The target is the toxin CcdB from Enterovirga rhinocerotis.

Target sequence (residues cited without a prefix): MRQFSVCRLKGRSGTLSGRLVVVLQHDLLSDLRTRIVAPLLSLTEADAIGRIAPEVAFGGRRYRLCLYELMTIDISSLSEPSGTVDVHDAVMRGIDQIFAGV

Starting antibody Fv (heavy chain H: and light chain L:, each numbered sequentially): VH: QVQLVQSGAEVKKPGASVKVSCRASGYTVSTVAISWVRQAPGQGLEWMGWIVHEFDIEDYSQKLQGRVTMTTDTSTNTVYMELRTLQSDDTAVYYCARGLEDEDSAYFLGNFDVWGQGTTVTVSS VL: DVVMTQSPLSLPVTLGQPASISCRSSQSRLLFGRKLQVNWFQQGPGQSPRRLIYKTSNRASGVPDRFSGSGSGTDFTLKISRVEAEDVGVYYCMQGSDGPYTFGGGTKVEIK

Predicted structure:
Amino acid sequence: MRQFSVCRLKGRSGTLSGRLVVVLQHDLLSDLRTRIVAPLLSLTEADAIGRIAPEVAFGGRRYRLCLYELMTIDISSLSEPSGTVDVHDAVMRGIDQIFAGV
Amino acid sequence: QVQLVQSGAEVKKPGASVKVSCRASGYTVSTVAISWVRQAPGQGLEWMGWIVHEFDIEDYSQKLQGRVTMTTDTSTNTVYMELRTLQSDDTAVYYCARGLEDEDSAYFLGNFDVWGQGTTVTVSS
Amino acid sequence: DVVMTQSPLSLPVTLGQPASISCRSSQSRLLFGRKLQVNWFQQGPGQSPRRLIYKTSNRASGVPDRFSGSGSGTDFTLKISRVEAEDVGVYYCMQGSDGPYTFGGGTKVEIK
């Protein structure tokens, strides 16, 4: 799983089977068995919350990348990537807001 | 015309298995979620689980975990549900239903826009 | 699991009059802060269920505009503005956003 890959959660206790997630974890950490991800939710499911939920286009649809809902997922519970998103700057701005308040 | 057509009625003894088929027409079954829902006589609807073949995803209700398996045959555009170790309280009508994405929703969810006609399974000693 | 509780269990109605079915969920939010959404299905006697309402308030294709859905939080409602004879059957609400998907117990609508 490379950073900014789009995967689906596999059916597991305590996870949302089939929902899209984006890998946020940097590739330098790829030896870990887990990945830090954030969900892609439809615009009707997720509130517009500025920089902590930026809009992202993927697969011909629009989503909110809900950075305030980070998860740590075992790599075995992630599907093969179905693509990537170009979200580096949006993610960094959102993460800064979440953790540093800027 | 999109349709789900299920296999015919089954009569089984306790301890046996049943495998119900659900054939899709008008779309490719492997790219959508197919749920199975059952209804005991005079009772409400109970979700059993779902499969999305394209992503190797399957999830089953906790009650049925270990007894149910869902599979897809892409060459015949058909999903199967197998329920093992049947008991009398497994007597029900079994439905397959499609979970289709609409314009802005995730494609698995219980929007069940197309239902099969149902398959009656009777478990009697 | 999210528990969906419907009321009433039985709803006798007069033709041409409004009807209202209530559905209450055991929680208002799902994982990731998502709002709970409810689908509504109708099952006529001896028939498969059919979808009426999805995502709380959207009518499915081919559903007459006398059917409407509303609600938020834990409280959801299906309304029929003027009941017609073909509306008889059992109505189910369902939480379909997260597995396991859960149905309400059903509301039987019949003409009195």

Nothing here is measured: every structure and outcome is a model's prediction.

Mutant 1 combines H:p.Leu109Gly in CDR-H3 with L:p.Gly33Met in CDR-L1. H:Leu109 has no lasting target contact, and L:Gly33 grazes Glu69. The score is about level with that of the starting design, which remains the template. L:Met33 rests against Tyr68 and H:Gly109 stays clear of the target, with no evident net benefit.

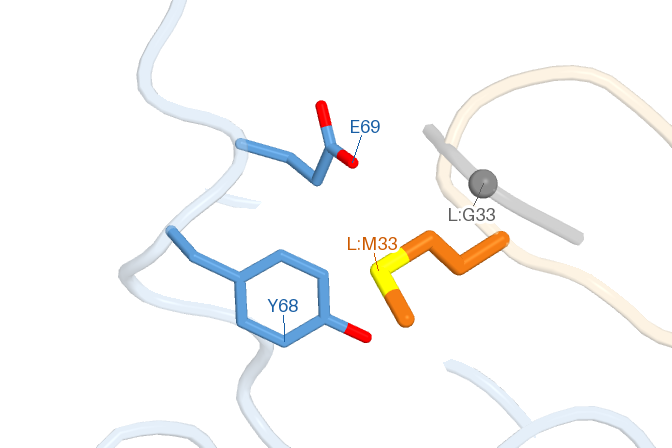
L:p.Gly33Met near target Tyr68 and Glu69, with the old side chain gray, the new one orange and target residues blue. These views use one predicted model apiece and draw its polar contacts as dashes; the text follows the consensus of the predictions, so the two can differ.

Mutant 2 carries L:p.Arg29Lys, at a CDR-L1 arginine that brushes Asp47. By the score it is comparable, so the template stays. L:Lys29 forms a salt bridge with Asp47, which may be too exposed to add much.

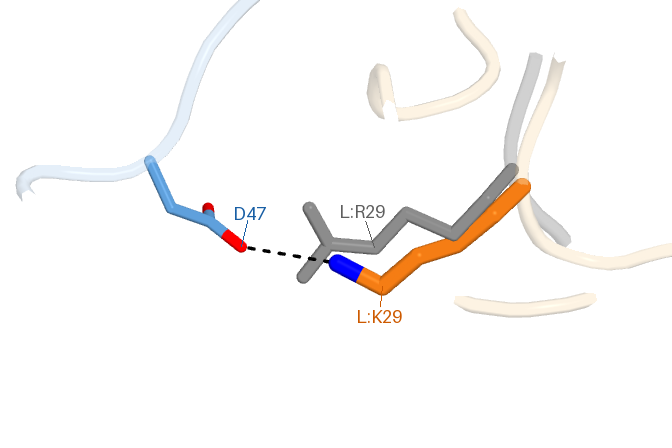
L:p.Arg29Lys near target Asp47, with the old binder overlaid on the new pose.

Mutant 3 makes L:p.Phe32Trp in CDR-L1, where the phenylalanine lies against Leu16, Pro39, Glu69 and Met71. It is superior by the score and becomes the template. L:Trp32 keeps those partners and adds Arg19 and Leu41. The larger indole probably covers this partly hydrophobic patch more completely.

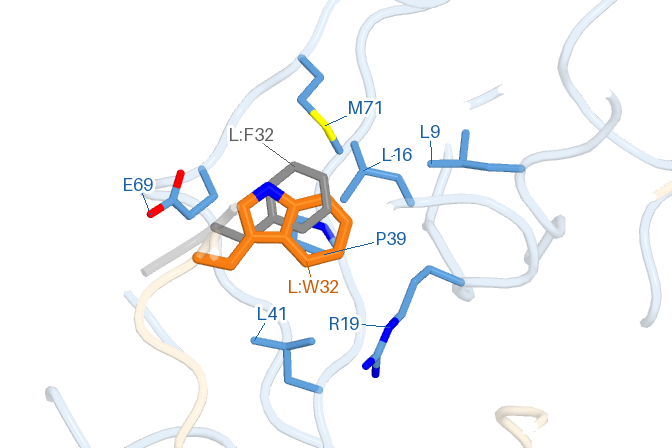
L:p.Phe32Trp among target Leu16, Arg19, Pro39, Leu41, Glu69 and Met71.

Mutant 4 pairs H:p.Asp104Lys in CDR-H3 with L:p.Asp98Met in CDR-L3. H:Asp104 lightly touches Ser42 and Thr44, and L:Asp98 skims Thr15 and Arg19. The pair is far inferior by the score and is dropped. No reliable complex is predicted. Removing two acids and adding a base may suit this arginine-rich surface poorly, though neither substitution is isolated.

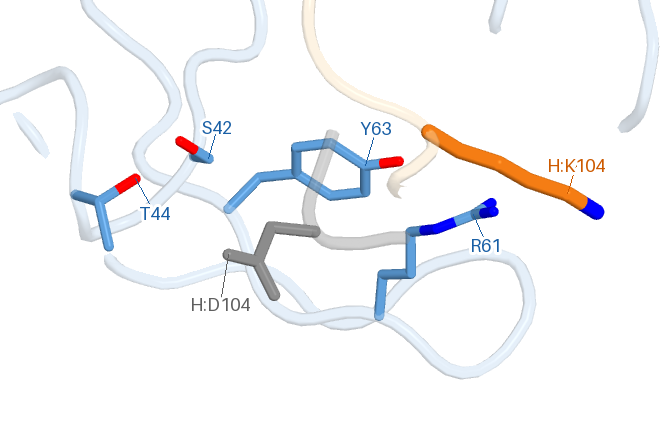
H:p.Asp104Lys overlaid on the template's pose, near target Ser42, Thr44, Arg61 and Tyr63.

Mutant 5 joins H:p.Asp56Trp in CDR-H2 to L:p.Trp32Val. H:Asp56 just reaches Lys10, while L:Trp32 covers the patch around Leu16, Pro39 and Met71. The score marks this mutant as greatly inferior, and the model cannot place it with confidence. Valine is probably too small to replace the indole, but the new heavy-chain bulk may also contribute.

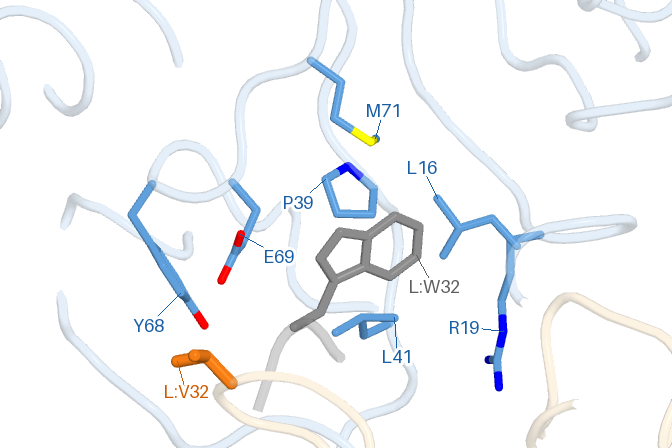
L:p.Trp32Val overlaid on the template's pose, facing target Leu16, Pro39, Leu41 and Met71.

Mutant 6 has H:p.Asp56Asn and L:p.Leu31Trp. The aspartate grazes Lys10, and the CDR-L1 leucine leans on Leu16. The score is essentially unchanged, and the template is kept. H:Asn56 still grazes Lys10, while L:Trp31 spans Thr15 and Leu16. This target loop seems to accept a larger neighbor without rewarding it.

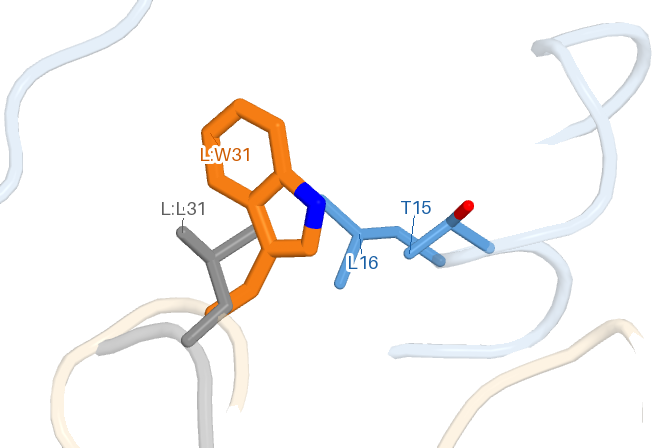
L:p.Leu31Trp beside target Thr15 and Leu16.

Mutant 7 alters CDR-H3 with H:p.Glu103Met and H:p.Asp104Pro. The H:Glu103 backbone hydrogen-bonds to Arg61, and H:Asp104 brushes Ser42 and Thr44. Inferior by the score, it is set aside. H:Met103 holds no stable contact, and H:Pro104 only skims Arg8, Leu20 and Tyr63. The H:Glu101–Arg61 salt bridge and the H:Ala106–Arg8 hydrogen bond also go, suggesting that lost charge or proline's rigidity unsettles the loop.

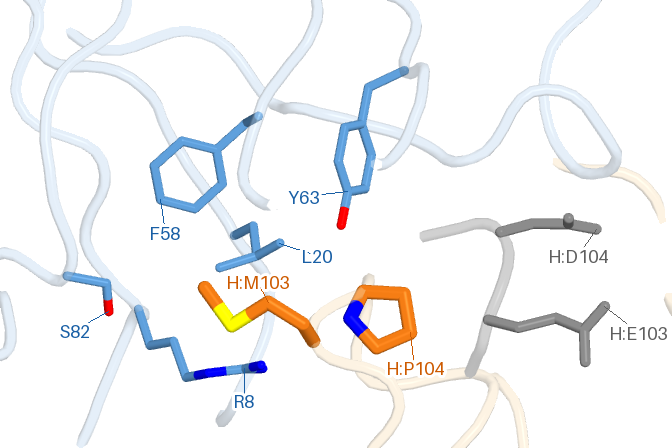
H:p.Glu103Met and H:p.Asp104Pro near target Arg8, Leu20 and Tyr63, with the old binder overlaid on the new pose.

Mutant 8 carries H:p.Ala106Gly. This CDR-H3 alanine sits against Arg61 and hydrogen-bonds to Arg8 through its backbone. By the score the mutant is superior, and it is the new template. H:Gly106 keeps the Arg8 bond but gives up the Arg61 packing. The contacts do not explain the gain; glycine may let the loop settle with less strain.

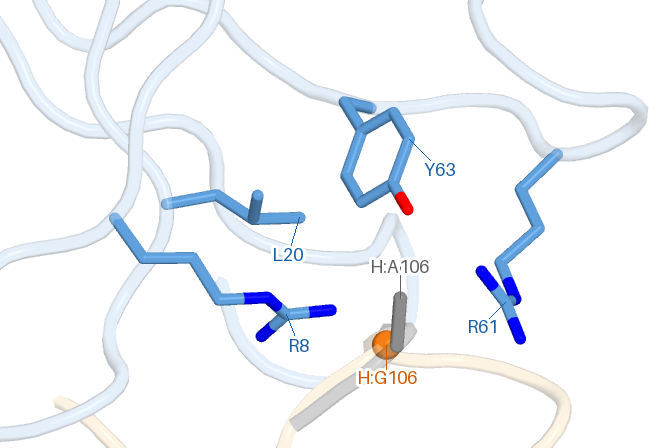
H:p.Ala106Gly near target Arg8, Leu20, Arg61 and Tyr63.

Mutant 9 combines H:p.Glu103Gln with H:p.Gly106Asp, at residues whose backbones bond to Arg61 and Arg8, respectively. It proves inferior by the score and is not kept. H:Gln103 retains its bond. H:Asp106 trades Arg8 for hydrogen bonds to Arg19 and Ser42, but lies close to Glu45, and H:Asp102 loses its bond to Arg61. Repulsion between the acids and a shifted loop plausibly outweigh the new bonds.

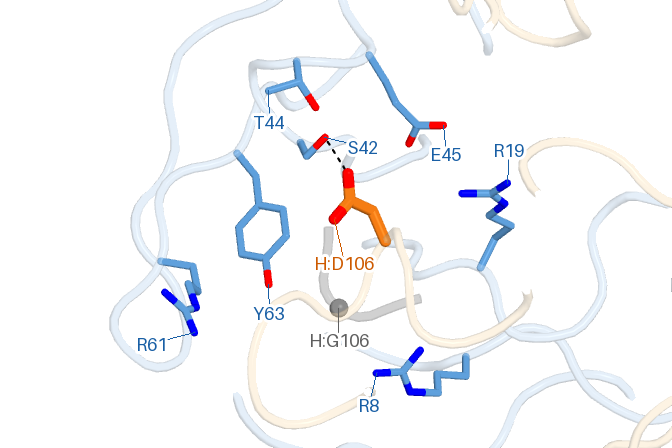
H:p.Gly106Asp among target Arg8, Arg19, Ser42, Glu45 and Arg61.

Mutant 10 introduces H:p.Asp104Gly and H:p.Ser105Gly. Both old residues lightly touch Ser42, Arg61 and Tyr63, and the serine also reaches Leu20 and Glu45. The result is inferior by the score, leaving the template in place. The glycines make only glancing contacts, and H:Tyr107 loses its hydrogen bond to the Ser17 backbone. Three consecutive glycines may leave CDR-H3 too flexible.

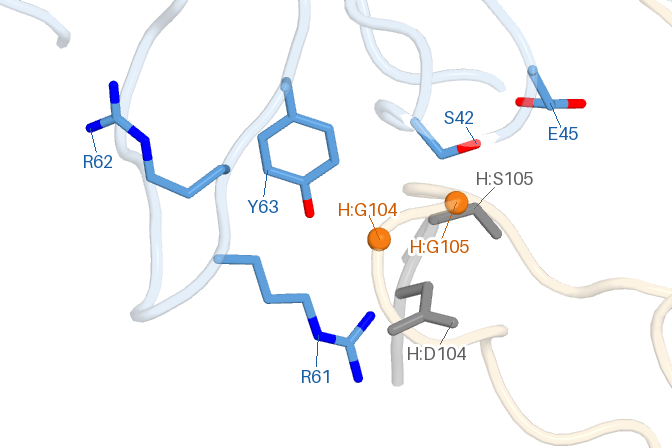
H:p.Asp104Gly and H:p.Ser105Gly near target Ser42, Glu45, Arg61 and Tyr63.

Mutant 11 changes CDR-L1 with L:p.Leu31Pro and L:p.Lys35Phe. L:Leu31 rests on Leu16, and L:Lys35 by now only grazes Thr44 and Glu45. The score rates the pair superior, and both substitutions enter the template. L:Pro31 keeps the Leu16 contact, while L:Phe35 has no persistent partner. Proline might stiffen the loop that presents L:Trp32, but the contacts give no clear reason and neither substitution can be credited alone.

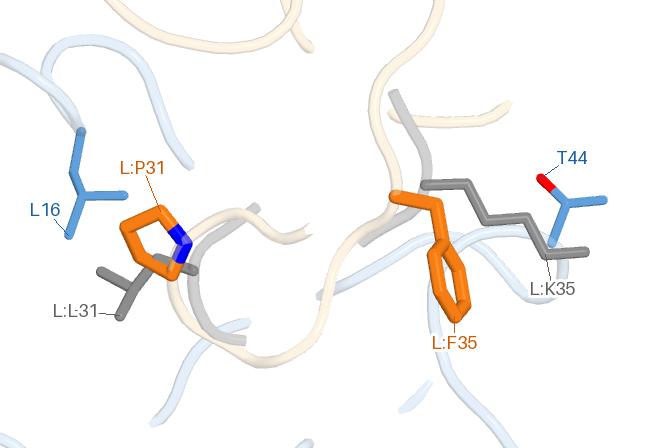
L:p.Leu31Pro and L:p.Lys35Phe with target Leu16 and Thr44.

Mutant 12 pairs L:p.Gly33Pro with L:p.Gly99Ser in CDR-L3. L:Gly33 brushes Glu45 and Glu69, and L:Gly99 shares a backbone-to-backbone hydrogen bond with Thr15. This mutant is inferior by the score and is discarded. L:Pro33 presses on Glu45, and L:Ser99 merely skims Gly14 and Thr15. L:Pro31 loses Leu16 and L:Trp32 loses Leu9, so a second proline may distort CDR-L1, with the lost Thr15 bond possibly adding to the cost.

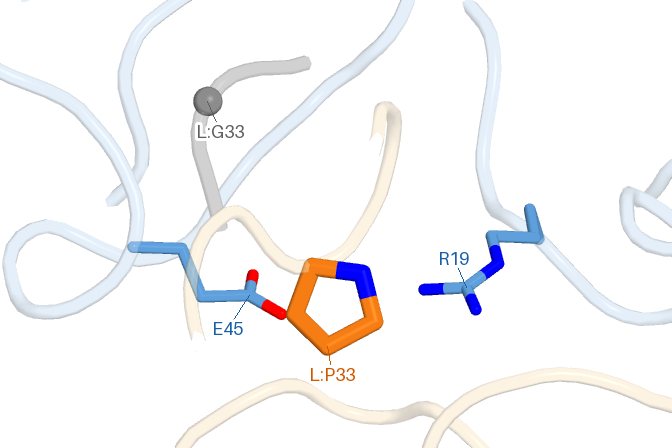
L:p.Gly33Pro near target Arg19 and Glu45, with the old binder overlaid on the new pose.

Mutant 13 makes L:p.Gly99Tyr alone, at the glycine bonded to the Thr15 backbone. By the score it is far inferior, and the template stands. L:Tyr99 lies against Gly14 and Thr15 without that bond. H:Glu58 gains a salt bridge to Arg12, but the H:Asp56–Lys10 and H:Glu101–Arg61 bridges break. The bulky ring probably shifts the whole Fv on the target.

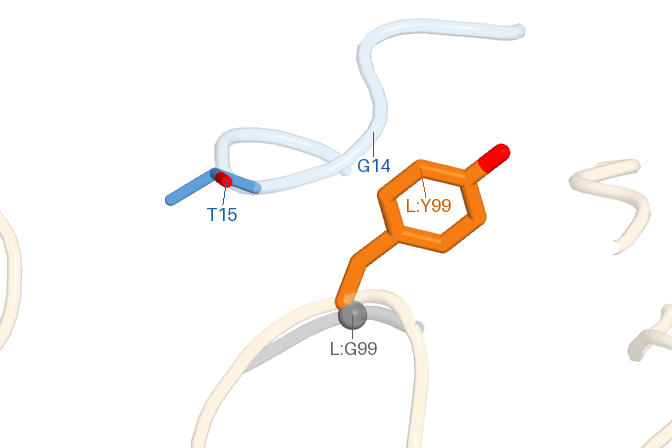
L:p.Gly99Tyr against target Gly14 and Thr15, with the old binder overlaid on the new pose.

Mutant 14 carries H:p.Leu109Asp and L:p.Trp32Glu. H:Leu109 grazes Arg19, while L:Trp32 nestles against Leu9, Leu16, Arg19, Pro39, Leu41, Glu69 and Met71. Greatly inferior by the score, the mutant is abandoned. The model finds no dependable binding arrangement. A carboxylate among hydrophobic residues and beside Glu69 is the likelier cause, although H:Asp109 is not tested separately.

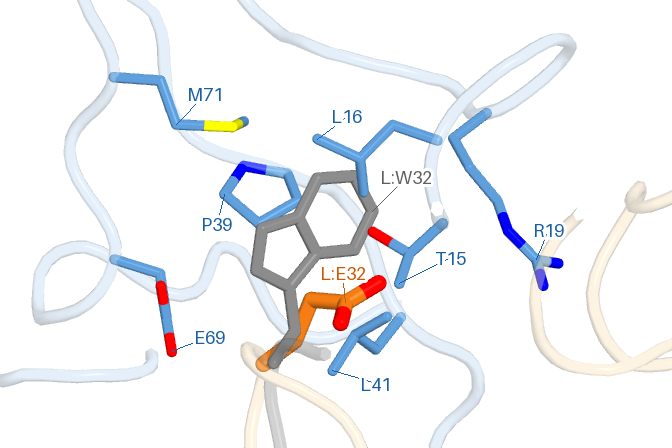
L:p.Trp32Glu facing target Leu16, Pro39, Leu41, Glu69 and Met71.

Mutant 15 combines H:p.Tyr107Ile with L:p.Gly99Val. The CDR-H3 tyrosine lies over Gly18 and Arg19, and the glycine bonds to the Thr15 backbone. It is superior by the score and replaces the template. H:Ile107 contacts Arg19 and Leu20, and L:Val99 swaps the hydrogen bond for packing on Thr15. H:Ser105 gains a backbone bond to Tyr63, while those from H:Asp102 to Arg61 and L:Ser97 to Arg19 disappear. Compact branched side chains may fit these surfaces better, but their separate shares are unknown.

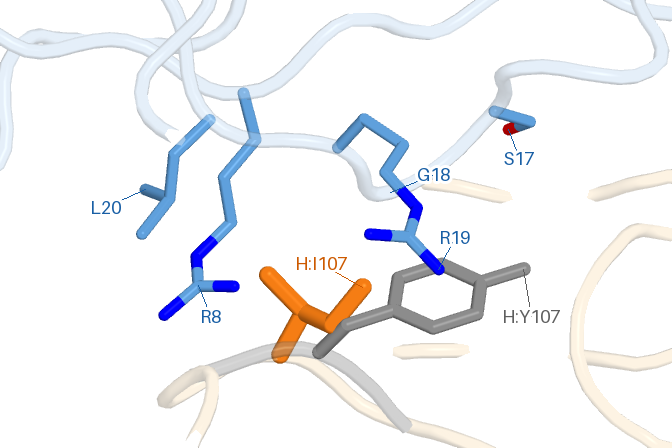
H:p.Tyr107Ile beside target Gly18, Arg19 and Leu20.

Mutant 15 is the best design overall, far superior to the start by the score and with a confidently predicted interface. It carries H:p.Ala106Gly, H:p.Tyr107Ile, L:p.Leu31Pro, L:p.Phe32Trp, L:p.Lys35Phe and L:p.Gly99Val.

Final sequence: VH: QVQLVQSGAEVKKPGASVKVSCRASGYTVSTVAISWVRQAPGQGLEWMGWIVHEFDIEDYSQKLQGRVTMTTDTSTNTVYMELRTLQSDDTAVYYCARGLEDEDSGIFLGNFDVWGQGTTVTVSS VL: DVVMTQSPLSLPVTLGQPASISCRSSQSRLPWGRFLQVNWFQQGPGQSPRRLIYKTSNRASGVPDRFSGSGSGTDFTLKISRVEAEDVGVYYCMQGSDVPYTFGGGTKVEIK

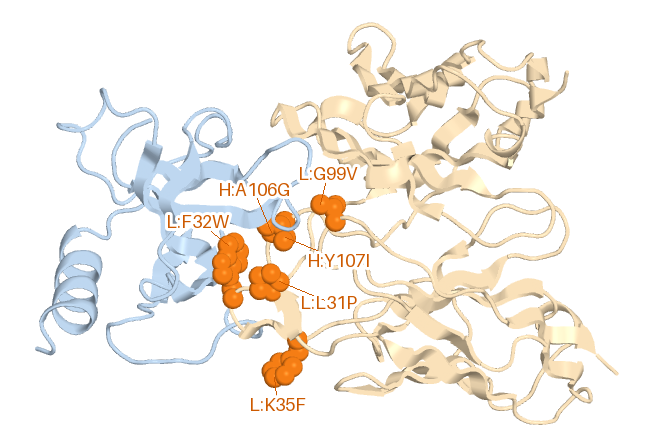
The final complex, with the target pale blue, the binder pale orange and side chains that differ from the start as orange spheres.

Against this target, the predictions favor a large aromatic at L:32, with tryptophan preferred, covering the patch around Leu16, Pro39, Leu41 and Met71. They also favor acidic residues facing its basic ones: H:Glu101 pairs with Arg8 and Arg61, and H:Asp56 with Lys10, although asparagine is tolerated at H:56. CDR-H3 does best with H:Glu103 bonding to Arg61 through its backbone, H:Asp104 bonding to Ser42 and Thr44, and glycine at H:106 bonding to Arg8. Compact nonpolar residues appear to suit L:31 against Leu16, H:107 against Arg19 and Leu20, and L:99 against Thr15, though each arrives as part of a pair.

The predictions disfavor tyrosine at L:99. On the weaker evidence of paired substitutions, they also disfavor a small or acidic residue at L:32, proline at L:33, aspartate at H:106 near Glu45, and replacing H:Asp104 with lysine, proline or glycine.